The target is a nuclease from Siphonobacter.

Target sequence: MAARLASNLLIENLKQEVNGLLYTSESDAPFEVNALPEWQEETPPEAEALRTLLGLEADVPVKIQKIESFFRPLLKTYDWFGEEENQTVERYQQLKSFVATQLTKPQVYRVGEVEIDIYIVGQSVDGPWVSLKTKATETE

Starting minibinder: NRRIERFERELRRLLERAAKSKNRSFREFFIEYINSFRRRLRNGEGGGSFDEFEVRLFIRFAERRLRRQEQ

The predicted pose of the binder on its target:
């Protein structure tokens, strides 16, 4: 049973969890950790509220994704995996566990198409909201 | 169909880069490494499903290894 961290320490630890970790899609992108101070509600933002928080135009698509669906493909292993690939999956497992134990009401937002900004948003135990951001490239 | 052609194009590009490596041991190993994956992709296409995420992941990790060898 892990102790829950207040937001300033949580952000520092989350940065450590993702340091050097890449999100792999058709591109590779690091993760960024930020406070989300303008969101002071007790529920995650709905898509329109997120557009406002990020200064997005009304026509930018925002899709909400479950946290489990975000992590599920990242946790698969394959026969050609070597040490580096297996370590990356272990890092994703650790990140998923950290999010699950340290953040409440986690929600994933996919912003845009083809070049997609992905935000994982959740609330720290002392009230502030934080975001974990990465990027995907997904062509059809 | 178009996605498979795109994946094959990316894998061929990786093969061309591997062929340029001055390290013969790495070059011979990595060409077979990529070609072994291509054979599995072809076999999945011909008689079973393929995992599109797996192919994308292979291409990205292979690219990273090539970049390190090229430095």
């Amino acid at each position: 049973m892990a102790a829950r961290l207040a937001s300033n320490l949580l952000i520092e630890n989350l940065k450590q969890e993702v340091n050097g970790l890449l999100y792999t899609s058709e591109s590779d992108a690091p993760f960024e950790v930020n406070a989300l101070p303008e969101w002071q509600e007790e529920t995650p933002p709905e898509a329109e509220a997120l557009r406002t928080l990020l200064g997005l135009e009304a026509d930018v698509p925002v899709k909400i994704q479950k946290i489990e669906s975000f992590f599920r493909p990242l946790l698969k292993t394959y026969d050609w995996f070597g040490e580096e690939e297996n370590q990356t999956v272990e890092r994703y497992q650790q990140l998923k566990s950290f999010v699950a134990t340290q953040l409440t009401k986690p929600q994933v937002y996919r912003v845009g198409e083809v070049e997609i900004d992905i935000y994982i948003v959740g609330q720290s135990v002392d009230g502030p909201w934080v975001s974990l951001k990465t990027k995907a490239t997904e062509t059809e | 169909n178009r996605r498979i052609e795109r994946f094959e194009r990316e894998l061929r590009r990786l093969l061309e880069r591997a062929a340029k490596s001055k390290n013969r041991s790495f070059r011979e190993f990595f060409i077979e490494y990529i070609n072994s994956f291509r054979r599995r992709l072809r076999n999945g296409e011909g008689g079973g499903s393929f995992d599109e995420f797996e192919v994308r992941l292979f291409i990205r990790f292979a690219e990273r290894r090539l970049r390190r060898q090229e430095q």

Structures and binding effects here are all model predictions, and experiments might show otherwise.

Round 1. Were the binder to take on Arg56→Leu, the predicted result would be a large improvement in binding. In helix 3, Arg56 forms a salt bridge with target Glu26. Leucine gives that up but packs against both Ser25 and Glu26, while binder Arg3 takes over the pairing with Glu26. A compact nonpolar side chain probably fits this target loop better. This design becomes the parent.

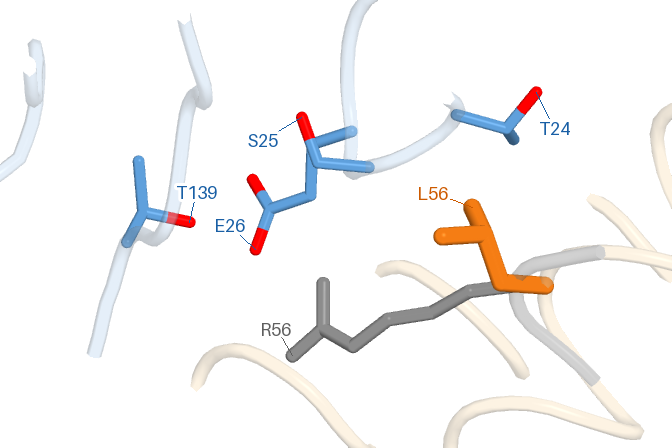
Arg56→Leu near target Ser25 and Glu26, with the old side chain gray, the new one orange and target residues blue. The close-ups each come from a single predicted structure, whose polar contacts are dashed; the text follows the consensus of the predictions, so the two can differ.

Round 2. Upon Glu32→Tyr + Tyr33→Phe + Ser36→Arg, the complex is predicted to form more readily. All lie in helix 2. Position 32 has no lasting contact either way. Phe33 keeps the packing on target Trp80 and adds Asp79, and Arg36 reaches a salt bridge with Asp79 that serine could not make. Engaging this acidic residue may help, though the changes cannot be credited separately. All are carried forward.

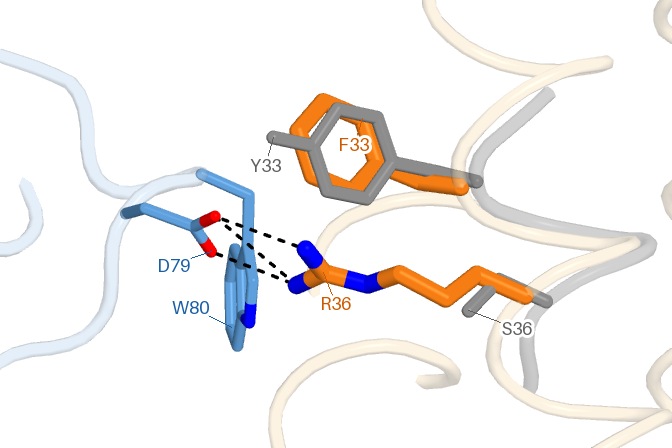
Tyr33→Phe and Ser36→Arg beside target Asp79 and Trp80.

Round 3. Ala19→Glu yields a binder expected to grip the target about as firmly as the parent. Neither side chain at this helix 1 position holds a contact with the target, which likely explains the indifference. The parent stays.

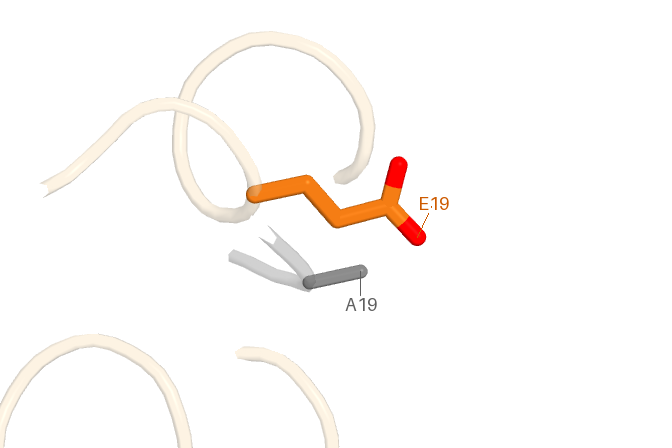
Ala19→Glu, with no target residue near enough to draw.

Round 4. The thing to know about Arg2→Lys + Asp51→Pro + Leu57→Met is that the combination weakens the predicted interaction. Lys2 only grazes target Glu140, and Met57 packs on target Thr24 and Trp80 as leucine does. The clearest loss is in the binder's loop, where Asp51 makes a salt bridge with target Lys76 and a hydrogen bond with Tyr78. Proline can make neither, a plausible cause. The changes are dropped.

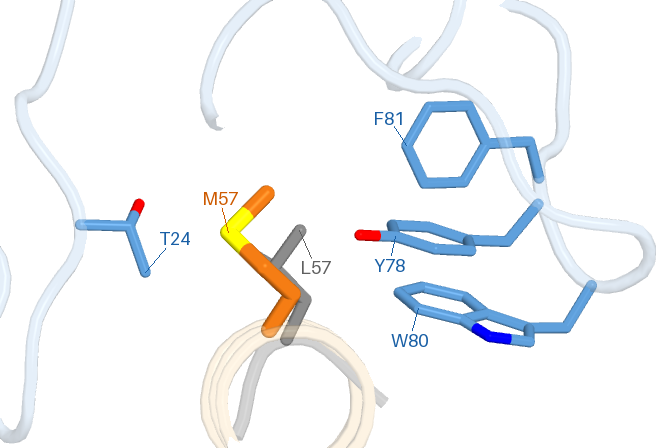
Leu57→Met among target Thr24, Tyr78, Trp80 and Phe81.

Round 5. With Phe61→Ile, predicted binding stays about the same. Isoleucine preserves the packing of this helix 3 position on target Trp80 and Glu85, suggesting that nonpolar bulk suffices without a ring. The parent keeps Phe61.

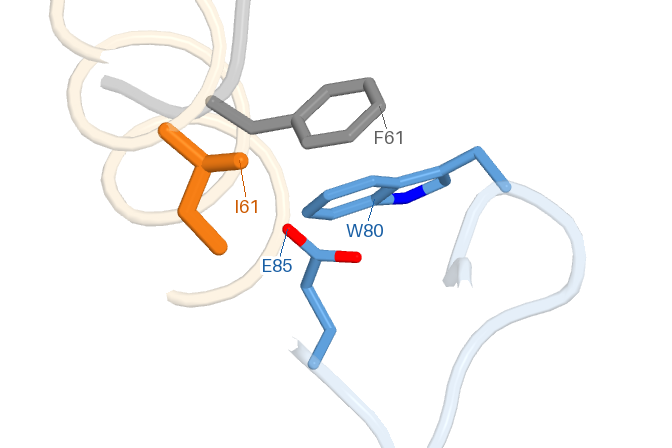
Phe61→Ile next to target Trp80 and Glu85.

Round 6. Upon Phe29→Ile + Arg36→Gln, the modelled complex forms far less readily. Isoleucine loses the contact that Phe29, in helix 2, makes with target Trp80, and neutral glutamine loses the salt bridge to target Asp79. Binder Phe61 also slips off Trp80, so the hold on this loop appears to loosen from several sides. Neither change is kept.

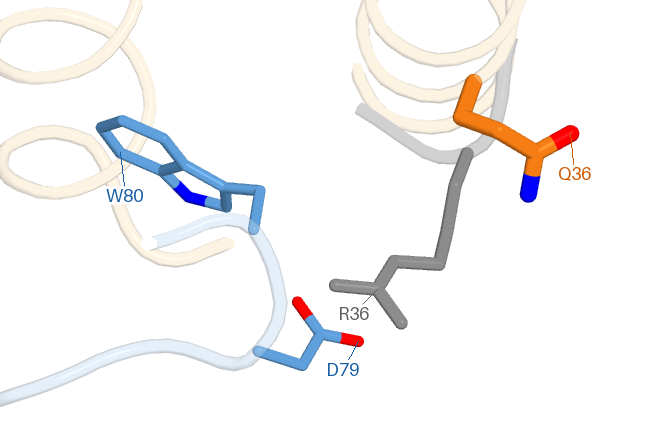
Arg36→Gln near target Asp79 and Trp80.

Round 7. Phe29→Ile alone yields a binder predicted to grip less firmly than the parent, and it is discarded. The contact with target Trp80 again disappears, perhaps because the shorter, branched side chain cannot reach it. The drop is smaller than in round 6, which implies that removing Arg36 carries its own cost there.

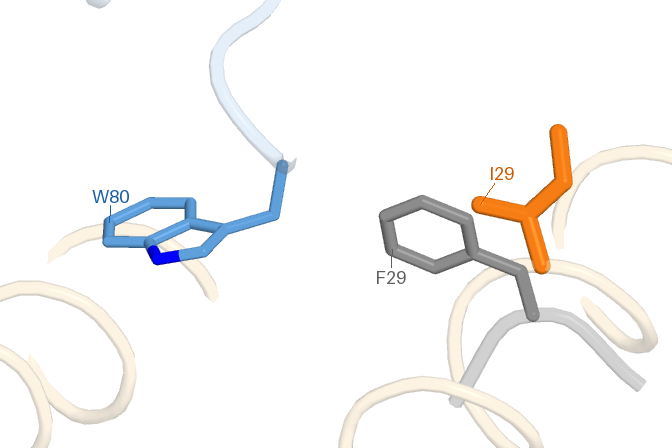
Phe29→Ile beside target Trp80.

Round 8. Taken together, Leu57→Val + Phe58→Ala + Arg60→Tyr weaken the computed interaction, and the binder shifts on the target. Val57 leaves target Thr24 and Trp80 for Pro73 and Leu74, while Ala58 touches Tyr78 instead of Trp80. Tyr60 still packs on the target loop around Thr24, but lacks arginine's salt bridge to Asp28 and hydrogen bond to the Glu26 backbone. Losing both bulk and charge probably unseats helix 3. The parent stands.

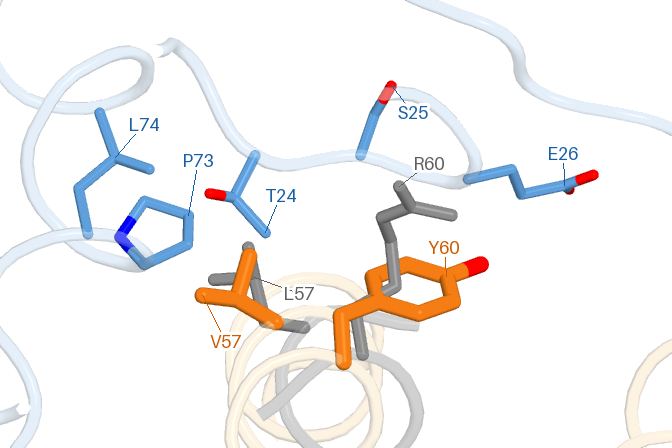
Arg60→Tyr and Leu57→Val near target Thr24, Glu26, Pro73 and Leu74, with the old binder laid onto the new pose.

Round 9. Were the binder to take on Arg3→Ser + Leu57→Ile, the expected result would be a loss of binding. In helix 1, Ser3 lacks arginine's hydrogen bond to the backbone of target Thr139. Ile57 only brushes target Thr24 and Pro73 and no longer packs on Trp80, perhaps because it branches closer to the backbone than leucine. Either could be responsible, and both are dropped.

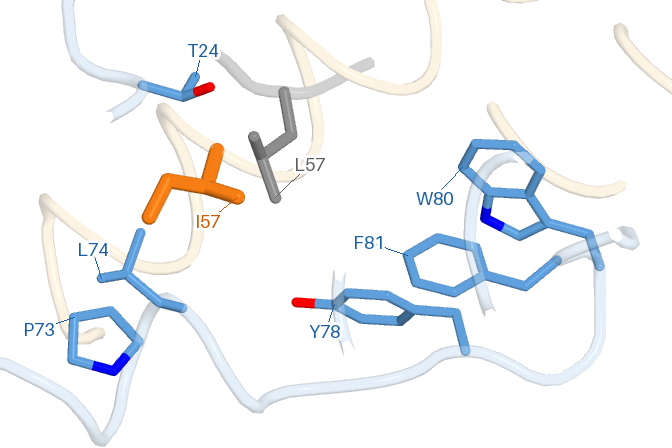
Leu57→Ile among target Thr24, Pro73 and Trp80.

Round 10. Upon Ser21→Val + Phe61→Ala, the complex is predicted to form less readily. Loop position 21 stays clear of the target. Ala61 still touches target Trp80 and Glu85, but with much less surface to offer, and binder Phe29 and Asp51 lose their contacts with Trp80 and Lys76, respectively. The lost bulk is the likelier cause, though it is not isolated. The parent is retained.

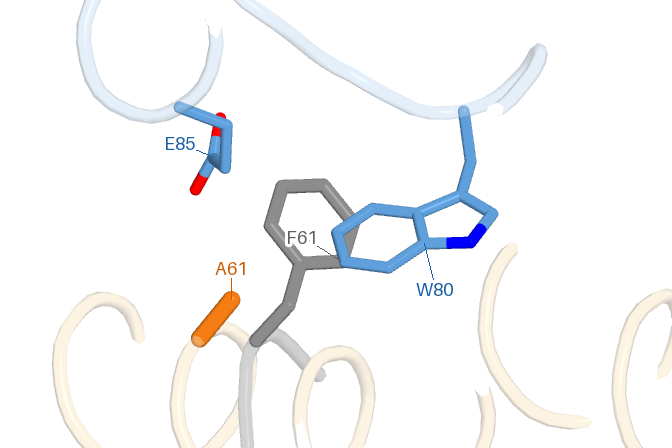
Phe61→Ala facing target Trp80 and Glu85.

Round 11. Arg6→Tyr + Asp51→Trp + Phe58→Leu yields a binder whose predicted grip is far weaker than the parent's. In helix 1, Tyr6 trades a hydrogen bond with target Thr139 for packing on Glu26 and a bond to its backbone. Leu58 stays on target Trp80. Trp51 loses the aspartate's contacts with target Lys76 and Tyr78, echoing round 4, although position 51 never changes alone. None is kept.

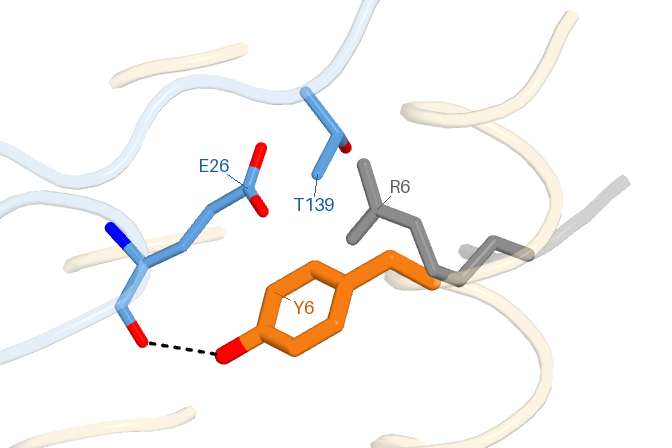
Arg6→Tyr near target Glu26 and Thr139.

Round 12. The combination Phe53→Val + Phe61→Met greatly weakens the modelled interaction and shifts the binder's position. Phe53, in helix 3, covers target Pro73 and Leu74, whereas valine reaches only Pro73. Met61 keeps target Trp80 and swaps Glu85 for Phe81. Binder Asp51 also lets go of target Lys76 and Tyr78, so the ring at 53 may help hold this end of the helix in place. The parent stays.

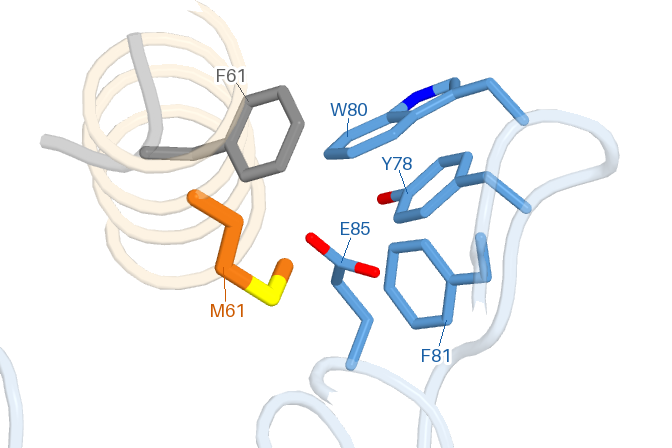
Phe61→Met among target Tyr78, Trp80, Phe81 and Glu85.

Round 13. With Phe61→Asn, the predicted result is a large loss of binding. Asparagine still touches target Trp80 and even hydrogen-bonds to Glu85, but binder Phe29 loses Trp80 and binder Arg65 loses its salt bridge to target Glu84. A small polar group seems a poor substitute for nonpolar cover over the tryptophan. The change is set aside.

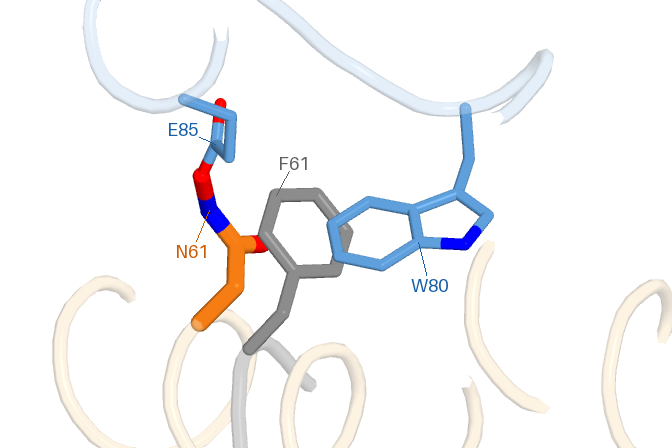
Phe61→Asn beside target Trp80 and Glu85.

Round 14. Upon Phe53→Tyr + Glu63→Gln, the complex is expected to form more readily. Tyr53 keeps the ring on target Pro73 and Leu74 and adds a hydrogen bond to the Thr24 backbone. Binder Arg6 also engages target Thr139 more closely. Position 63, in helix 3, has no lasting contact before or after. The new hydroxyl is the natural explanation, though removing a negative charge near an acidic target could contribute. This design becomes the parent.

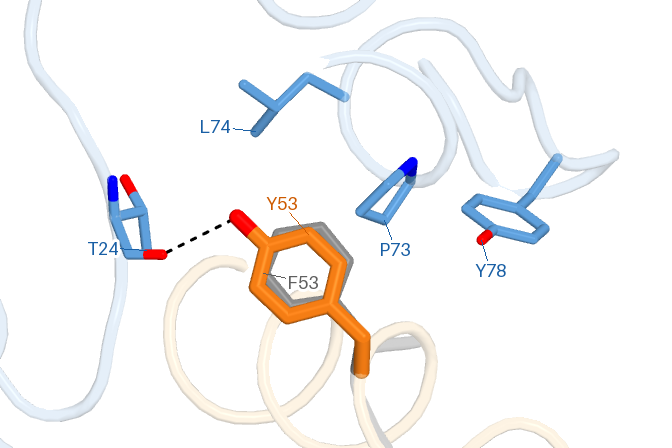
Phe53→Tyr near target Thr24, Pro73 and Leu74.

Round 15. Arg36→Phe + Glu54→Gln yields a binder predicted to grip less firmly. In helix 3, Gln54 preserves the packing on target Tyr78 and Trp80 and the hydrogen bond to Trp80, while removing a like charge near Asp79. Phe36, however, loses the salt bridge to Asp79, which probably outweighs any relief and fits rounds 6 and 7. Neither change is kept.

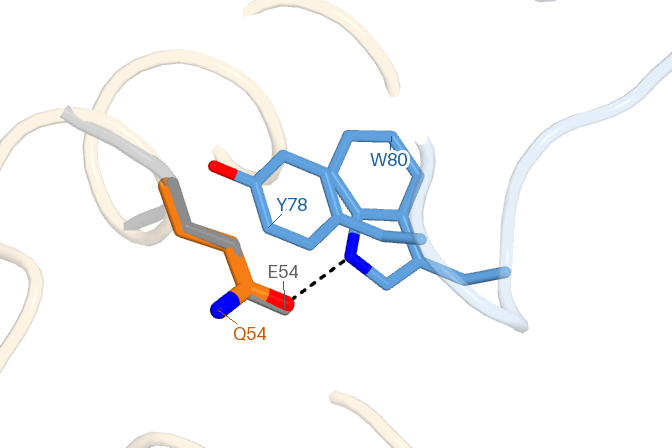
Glu54→Gln against target Tyr78 and Trp80.

Round 16. The thing to know about Phe61→Met is that it leaves the predicted interaction about unchanged. Methionine stays on target Trp80, although it and binder Arg64 both lose contact with Glu85. This points to Phe53→Val as the main trouble in round 12, with the caveat that the parent differs. Phe61 remains.

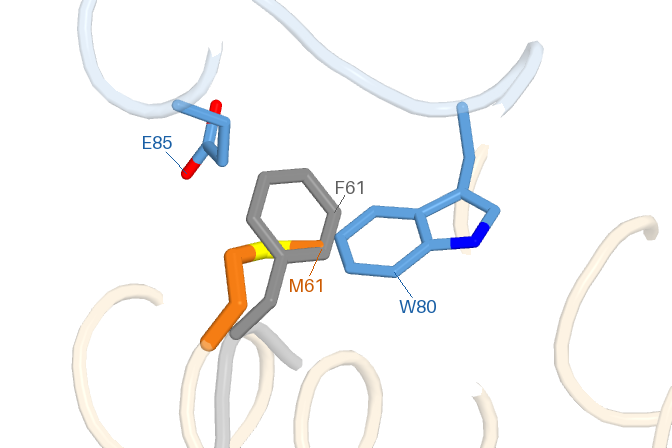
Phe61→Met next to target Trp80 and Glu85.

The best design is the one from round 14, carrying Glu32→Tyr + Tyr33→Phe + Ser36→Arg + Phe53→Tyr + Arg56→Leu + Glu63→Gln. It is predicted to bind far better than the start, with a confidently modelled interface.

Final sequence: NRRIERFERELRRLLERAAKSKNRSFREFFIYFINRFRRRLRNGEGGGSFDEYEVLLFIRFAQRRLRRQEQ

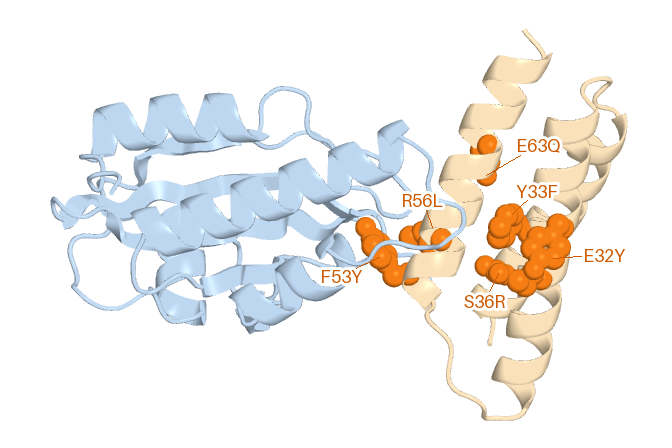
The whole final complex, with the target pale blue, the binder pale orange and side chains that differ from the start as orange spheres.

The predictions favor a binder that surrounds target Trp80 with nonpolar side chains, here Phe29, Phe33, Phe37, Leu57, Phe58 and Phe61, alongside a hydrogen bond from Glu54. Position 29 prefers phenylalanine to isoleucine, while 61 accepts phenylalanine, isoleucine or methionine. Nearby, the predictions favor leucine at 56 against target Ser25 and Glu26, and a ring at 53 over target Pro73 and Leu74, probably best as a tyrosine that reaches the Thr24 backbone.

Around this core, the favored designs match the target's charges. Binder Arg36 meets Asp79, Arg60 meets Asp28, and Arg64, Arg65 and Arg68 face Glu84 and Glu85. Binder Asp51 pairs with target Lys76 and bonds to Tyr78, while the arginines of helix 1 hold target Thr139 and Glu140.

The predictions argue against a small polar residue at 61 and, with less certainty because the changes come in groups, against shrinking 53 or 61, placing valine or isoleucine at 57, or removing the charges at 36, 51 and 60. A salt bridge is not always the favored choice, however, since the largest predicted gain comes from replacing one with nonpolar packing at 56.